Nanobody substitutions against a bacterial PilZ domain-containing protein

A glutamate on a helix stood out at this site on the target, a bacterial PilZ domain-containing protein: the starting nanobody met it with both CDR1 and CDR2. Every structure, and every gain, loss or tie in binding, was computed rather than measured.

Target: MNNQERRSYPRVKLITKVTNVAGDFFHYYYSRDLSLGGIFLETREPFPVGTQVNLEFPLPGIARRVAVRGKVVRMVASEEKDPSVVPGMGIQFSPIDEETQGMLAEFIANIMTR

Starting nanobody: QVQLVESGGGVVQAGGSLRLSCAASGSFKFPFIMAWYRQAPGNVRRLVAAIGTVSGRTNYEDSVRGRFTISRDNAENTVSLQMNSLKPEDTAIYYCNVKYIDRGDGGLRESWGQGTQVTVSS

Predicted complex (target, then binder):
């Protein structure tokens, strides 16, 4: 095992179900940059910063789904002149329980090692 | 700091069995993966078996699948490797590895044991 730290996680195509706090509707997003504290959701129509959401997504290789609350903390707009810009929104997770934290840690460690 | 103490290594004839044990202690929130690696002379250190502490999911190197069994005791933060039907090519230094969430900053950390020699004679 290499002891070097990784500063970013591989892009993983996670179909993430997002509902608002009131539960009135939901959307599915491809996601990336999963960490213990947050996730980035790809969308051309990000929610405003401060929006609170419920998230649910699978972890490939782990037989459980993650269910967490989060808040939009940043938006990235489409940039027509630079297609490398991926529009979307960054979600900061609310505090998560130890079981969920363990599932995330296990998944993140597995995709960072081979 | 997390400390790992391996035990159970030694010399055994081909076809024999050994059980390795590793106890983790120190300042961690909890381990989330516990594993055994091995390094034969002239080779890189490679994964032998790993177990997820929450999922219970195991992963084995192909050459040991069906012969080695990894298990853990959550109450004692101990991981064991039962090694059956040992072959000379299993000769190596075996290292315990623990991935854990640090108690201080909540970061993902890793710790290694000092290693224990396993020698399988033909």
């Amino acid at each position: 095992m290499n002891n070097q730290e990784r500063r970013s996680y591989p892009r993983v195509k996670l179909i993430t179900k997002v509902t608002n706090v009131a539960g009135d509707f939901f959307h599915y997003y491809y996601s990336r940059d999963l960490s213990l504290g947050g996730i980035f959701l790809e969308t051309r129509e990000p929610f405003p910063v401060g929006t609170q959401v419920n998230l649910e997504f699978p972890l490939p290789g782990i037989a459980r789904r993650v269910a967490v609350r989060g808040k939009v903390v940043r938006m990235v707009a489409s940039e027509e002149k630079d297609p490398s810009v991926v529009p979307g929104m960054g979600i900061q997770f609310s505090p998560i329980d130890e079981e969920t934290q363990g599932m995330l840690a296990e998944f993140i460690a597995n995709i960072m090692t081979r | 700091q997390v400390q790992l103490v391996e035990s159970g290594g030694g010399v055994v004839q081909a076809g024999g069995s050994l059980r390795l044990s590793c106890a983790a202690s120190g300042s961690f929130k909890f381990p989330f993966i516990m594993a055994w690696y091995r390094q034969a002379p002239g080779n890189v250190r490679r994964l032998v078996a790993a177990i997820g502490t929450v999922s219970g999911r195991t992963n084995y190197e192909d050459s040991v699948r069906g012969r080695f069994t990894i298990s853990r005791d959550n109450a004692e933060n101990t991981v064991s490797l039962q090694m059956n039907s040992l072959k000379p090519e299993d000769t190596a230094i075996y290292y315990c590895n623990v991935k854990y969430i640090d108690r201080g900053d909540g970061g993902l950390r890793e710790s290694w044991g000092q290693g224990t020699q396993v020698t399988v004679s033909s």

Numbering ran sequentially along each chain, not by an antibody scheme. Residues belong to the binder unless labelled as the target's. Each mutant was built on and compared with the incumbent, the best design so far.

Mutant 1. F30S+S55R altered a CDR1 ring lying against target E98 and G102, and a CDR2 serine hydrogen-bonded to target E106. The bottom line was poorer predicted binding. No reliable pose emerged, so neither substitution could be singled out.

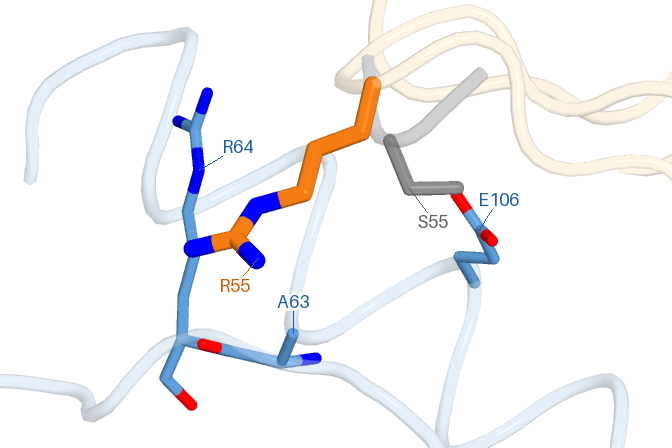
S55R near target A63, R64 and E106, designs superimposed, with the old side chain gray, the new one orange and target residues blue. Only one of the repeated predictions is pictured each time, with dashes for its possible hydrogen bonds; the text goes by what most predictions agree on, which may be fewer bonds.

Mutant 2. I33E+R57G replaced a CDR1 isoleucine touching target E106 and a CDR2 arginine hydrogen-bonded to the backbone of target G61. Predicted binding dropped. The pose was uncertain, but placing an acid beside the target's glutamate may have caused repulsion.

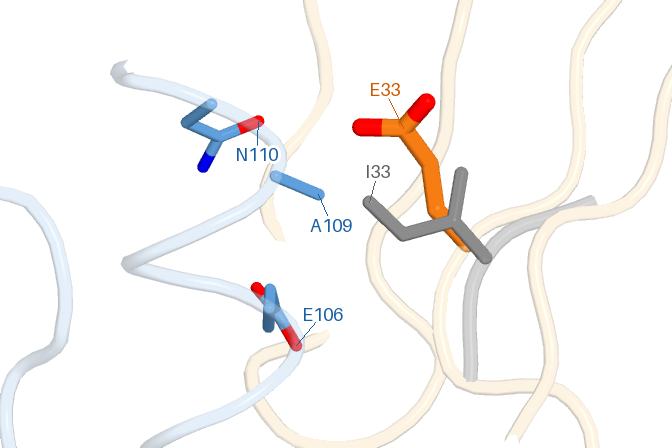
I33E beside target E106, A109 and N110.

Mutant 3. I101T+L108I changed CDR3, where I101 rested on target Q101 and A105, and L108 on target L36. The pair impaired modelled binding. No dependable pose was found; threonine's polarity or isoleucine's earlier branching might have suited this largely nonpolar patch poorly.

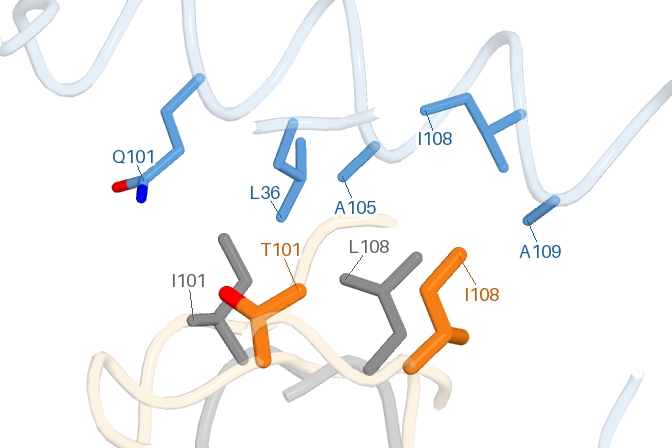
I101T and L108I near target L36, Q101 and A105, designs superimposed.

Mutant 4. S55L+E110I removed the hydroxyl bonded to target E106 and a CDR3 glutamate without a lasting contact. Relative to the incumbent, predicted binding deteriorated. The binder could not be placed with confidence, leaving the cause open.

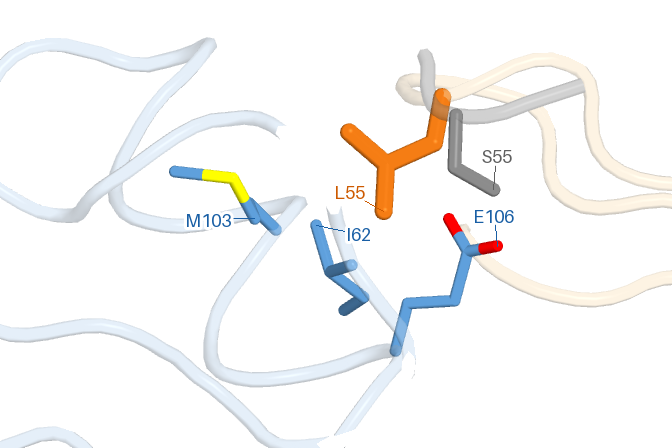
S55L near target I62, M103 and E106.

Mutant 5. G52R+L108V enlarged a CDR2 glycine that grazed target E106 and shortened the leucine against target L36. Computed binding afterwards was reduced. The pose was again unreliable, though valine, like isoleucine, may have lacked reach at 108.

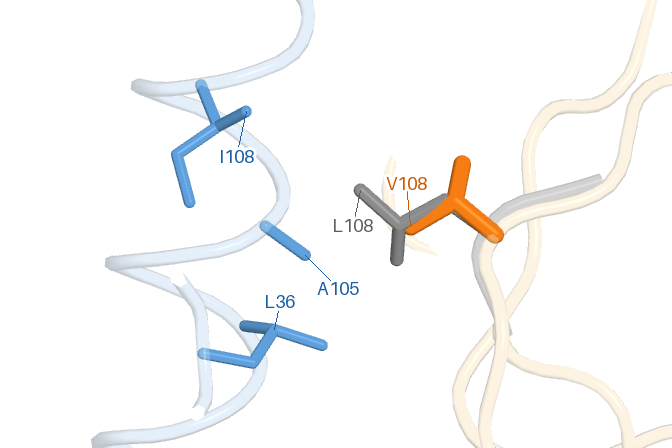
L108V near target L36, A105 and I108, designs superimposed.

Mutant 6. G106N+L108M changed a CDR3 glycine that brushed target L36, along with the same leucine. The bottom line was much improved predicted binding, and this became the incumbent. M108 nestled among target P10, L36, A105, I108 and A109, its backbone hydrogen-bonding to that of target S8, while N106 made only light contacts. Methionine's long, flexible chain plausibly fitted where branched ones had not, though its effect was not isolated.

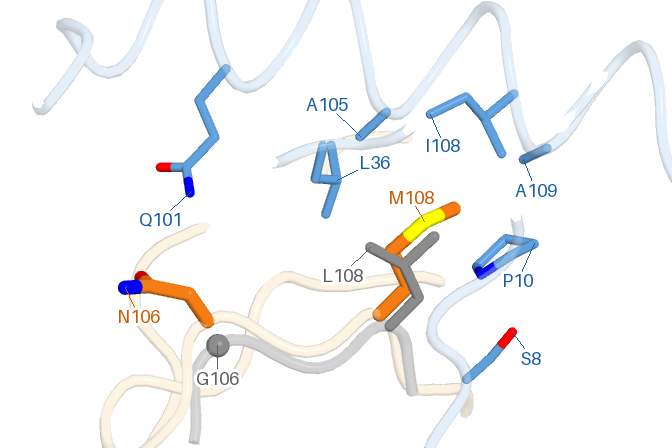
G106N and L108M near target S8, P10, L36 and I108, designs superimposed.

Mutant 7. R109P+S111N replaced a CDR3 arginine close to the like-charged target R7, and a serine with no persistent contact. Predicted binding fell steeply. No trustworthy pose remained; proline may have distorted the backbone next to M108.

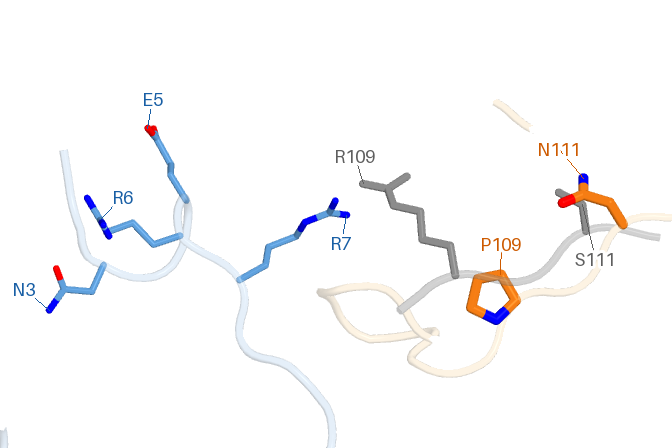
R109P and S111N near target E5, R6 and R7.

Mutant 8. G52Y+S55K enlarged the glycine skimming target E106 and the serine hydrogen-bonded to it. Together they impaired modelled binding. Y52 hydrogen-bonded to target N110 and K55 formed a salt bridge with target E99, but the pose shifted, and K29 and F30 lost contacts around target Q101. The displacement probably cost more than the new bonds returned.

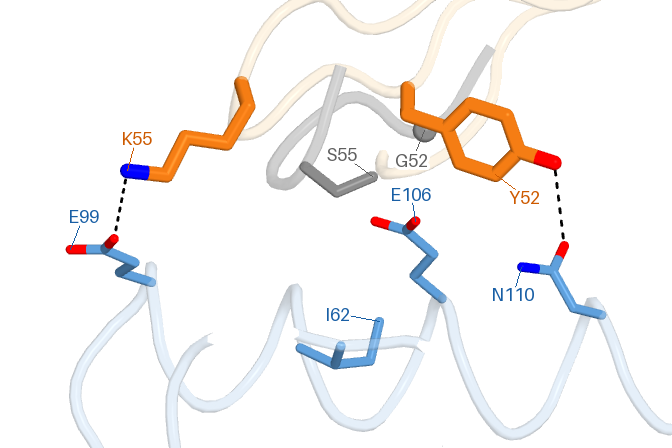
G52Y and S55K near target E99, E106 and N110.

Mutant 9. I101V+N106G trimmed residues that both lightly touched target L36 and Q101. Relative to the incumbent, predicted binding worsened. Contacts changed little, apart from D105 meeting target R7, and did not explain the loss. Restoring glycine may have made the loop too flexible.

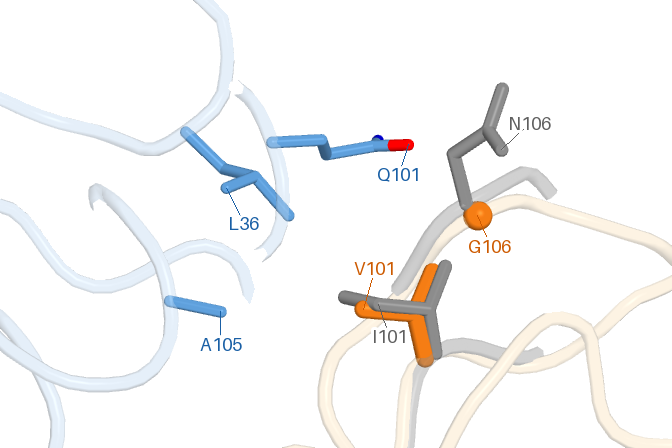
I101V and N106G near target L36, Q101 and A105.

Mutant 10. N106I+G107W put bulky hydrophobic groups into CDR3, where the old residues both grazed target Y9. Computed binding afterwards was greatly reduced. No convincing pose formed, perhaps because this stretch had little room or needed glycine's backbone freedom at 107.

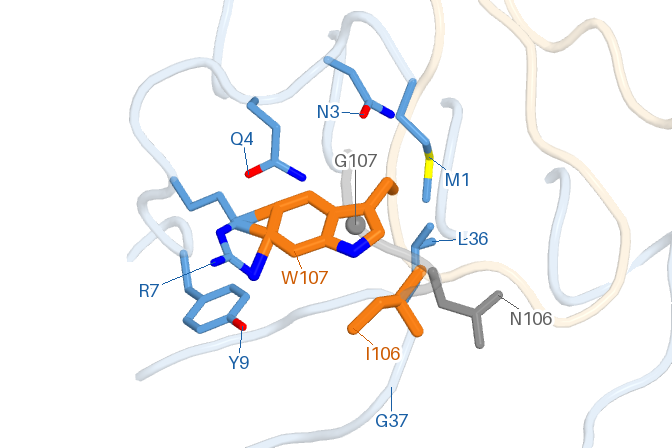
N106I and G107W near target R7, Y9 and L36.

Mutant 11. S55Y+R109K exchanged the serine bonded to target E106 and the arginine near target R7. The bottom line was essentially unaffected predicted binding, so the incumbent stayed. Y55 lay against target I62 and M103, and K109 brushed target S8. Nonpolar contact may have compensated for the serine's hydrogen bonds.

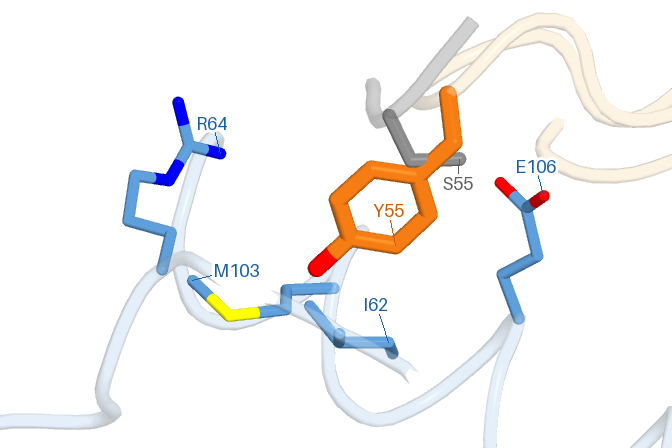
S55Y near target I62, M103 and E106.

Mutant 12. F30V+F32A removed CDR1 rings, F30 from against target E98, Q101 and G102, and F32 from target A105, E106 and A109. Predicted binding rose, and both were kept. V30 touched only lightly and A32 retained target A105. I33 moved from target E106 to target A109 and N110, and framework L47 reached target T113. Smaller side chains apparently let the binder settle better along the helix.

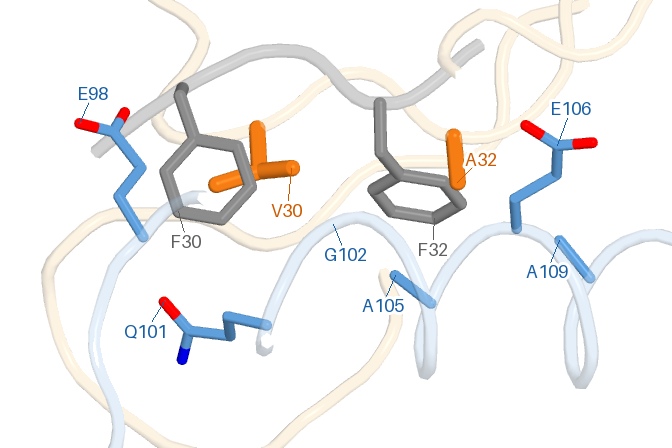
F30V and F32A beside target E98, G102, A105 and A109.

Mutant 13. I101V+D102N shortened the isoleucine on target L36, Q101 and A105, and neutralized a CDR3 aspartate lacking a stable contact. The pair improved modelled binding and was carried forward. V101 kept target L36 and Q101, while N102 and D105 gained backbone hydrogen bonds to target Q101. The loop may have seated better around that glutamine. I101V had also featured in mutant 9, so its companions seemed to matter.

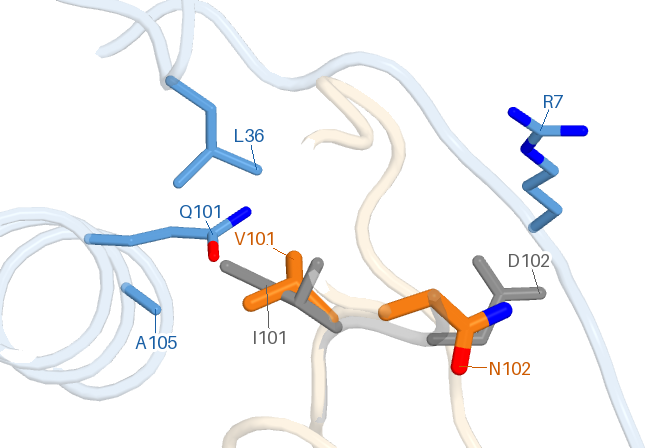
I101V and D102N near target L36, Q101 and A105.

Mutant 14. G104Y+D105S replaced CDR3 residues whose backbones bonded to target Q101; D105 also formed a salt bridge with target R7. Relative to the incumbent, predicted binding deteriorated sharply. S105 hydrogen-bonded to target E5, but Y104 found no lasting partner, and N102 lost target Q101. The turn probably depended on glycine, the salt bridge or both.

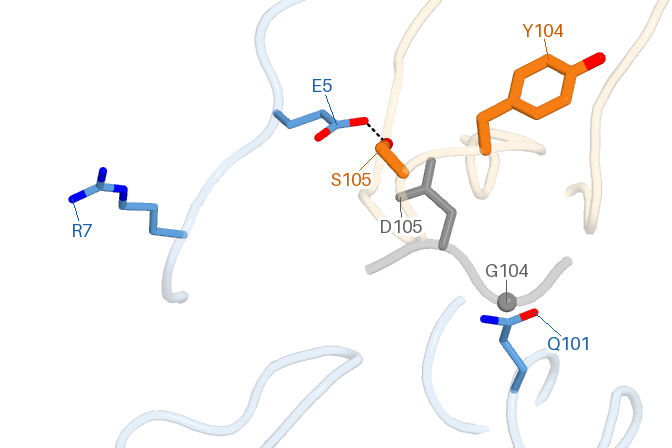
G104Y and D105S near target E5, R7 and Q101.

Mutant 15. T53A+N102D changed residues whose backbones bonded to target E106 and Q101, respectively. Computed binding afterwards was about unchanged, and neither was adopted. Both bonds survived, as suits main-chain contacts, suggesting that the charge at 102 mattered little.

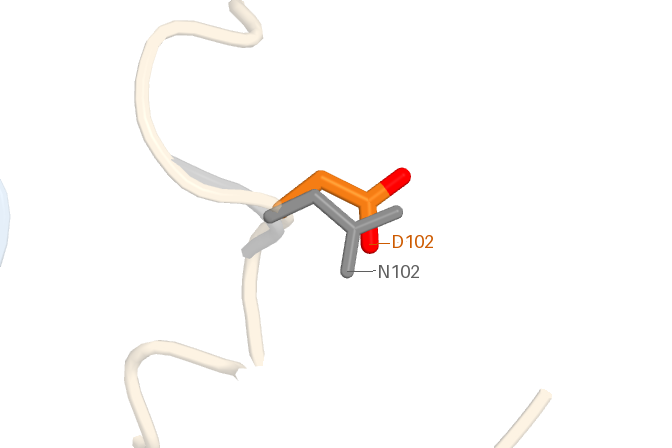
Close-up of N102D, with no target residue near enough to draw.

Mutant 16. V101Q+R109D replaced the valine against target L36 and Q101, and the arginine, now salt-bridged to target E5 though still near target R7. The bottom line was poorer predicted binding. D109 paired with target R7 but sat near the like-charged target E5. The new glutamine hydrogen-bonded to target Q101, yet N102 and D105 lost their bonds to it. Charge reversal seemingly traded one repulsion for another while the loop loosened.

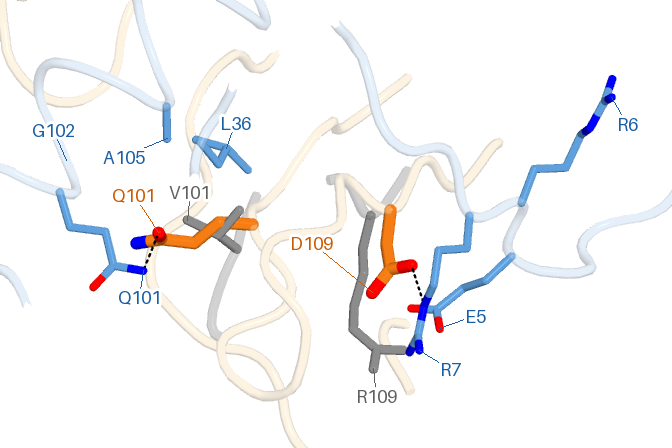
V101Q and R109D near target E5, R7, L36 and Q101.

Mutant 17. G52S+G104P replaced the glycine grazing target E106 and the one bonded to target Q101. Predicted binding dropped heavily. S52 hydrogen-bonded to target N110, but P104 had no steady partner, and N102 and D105 let go of target Q101. As with tyrosine, losing glycine at 104 may have disrupted the turn.

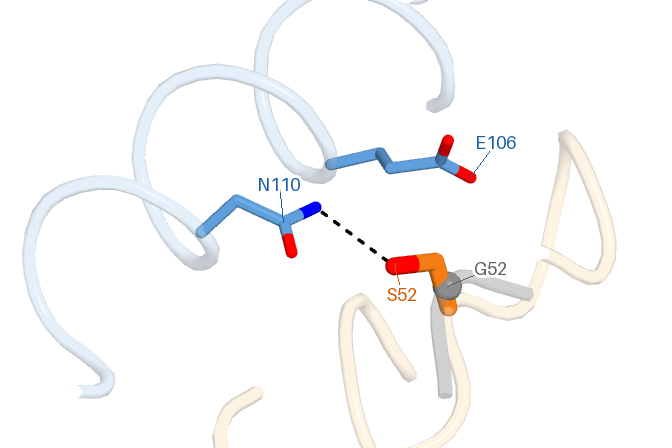
G52S beside target E106 and N110.

Mutant 18. D105S+G107D removed the acid paired with target R7 and added one where glycine skimmed target R7, S8, Y9 and L36. The pair impaired modelled binding. S105 kept its backbone bond to target Q101, but D107 formed no replacement salt bridge, and the bonds from M108 to target S8 and from Y100 to target E5 vanished. CDR3 had probably slipped from the target's strand.

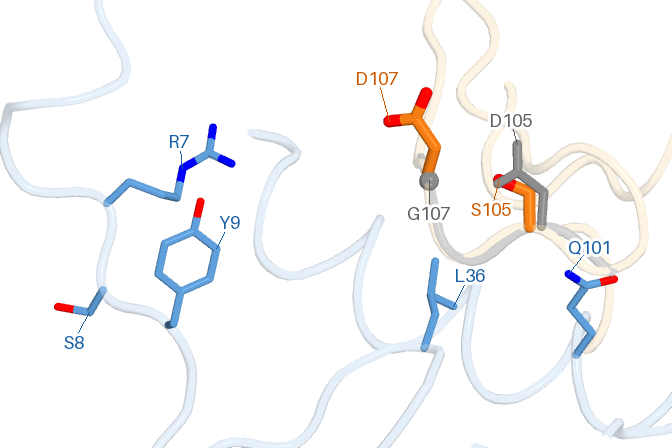
D105S and G107D near target R7, S8 and Q101.

The best design was mutant 13, carrying F30V+F32A+I101V+D102N+G106N+L108M. It had a confidently modelled interface and far better predicted binding than the start.

Final nanobody: QVQLVESGGGVVQAGGSLRLSCAASGSFKVPAIMAWYRQAPGNVRRLVAAIGTVSGRTNYEDSVRGRFTISRDNAENTVSLQMNSLKPEDTAIYYCNVKYVNRGDNGMRESWGQGTQVTVSS

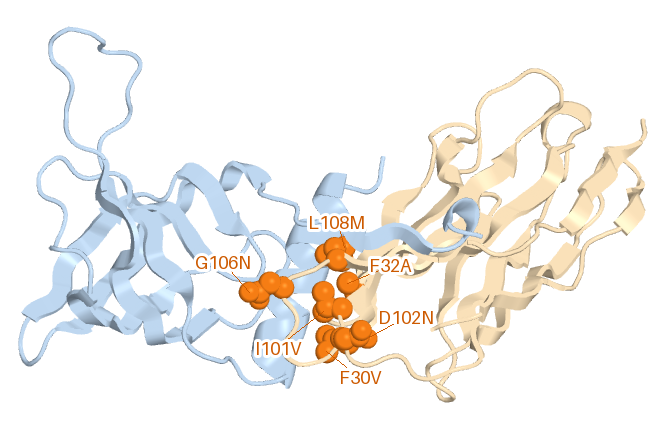
The final complex, target pale blue and binder pale orange, with side chains that differ from the start as orange spheres.

The predictions favored a binder spanning the target's helix and N-terminal strand. At the centre, they favored a long, flexible nonpolar side chain, M108, among target P10, L36, A105, I108 and A109, with the backbones of M108 and E110 bonded to target S8 and R6. Target Q101 was best served by backbone hydrogen bonds from 102, 104 and 105, with a small hydrophobic residue at 101. The strand's charges suited an acid at 105 for target R7 and a base at 109 for target E5. Along the helix, the preference was for small nonpolar residues at 30 and 32, and CDR2 backbone bonds to target E106; position 55 appeared to accept serine or tyrosine.

Because substitutions always came in pairs, the cautions remained inferences. The predictions disfavored replacing glycine at 52, 104 or 107, removing the acid at 105, an acid at 33, β-branched residues at 108, and proline or aspartate at 109. New polar contacts did not appear to pay when they came at the cost of existing ones around target Q101.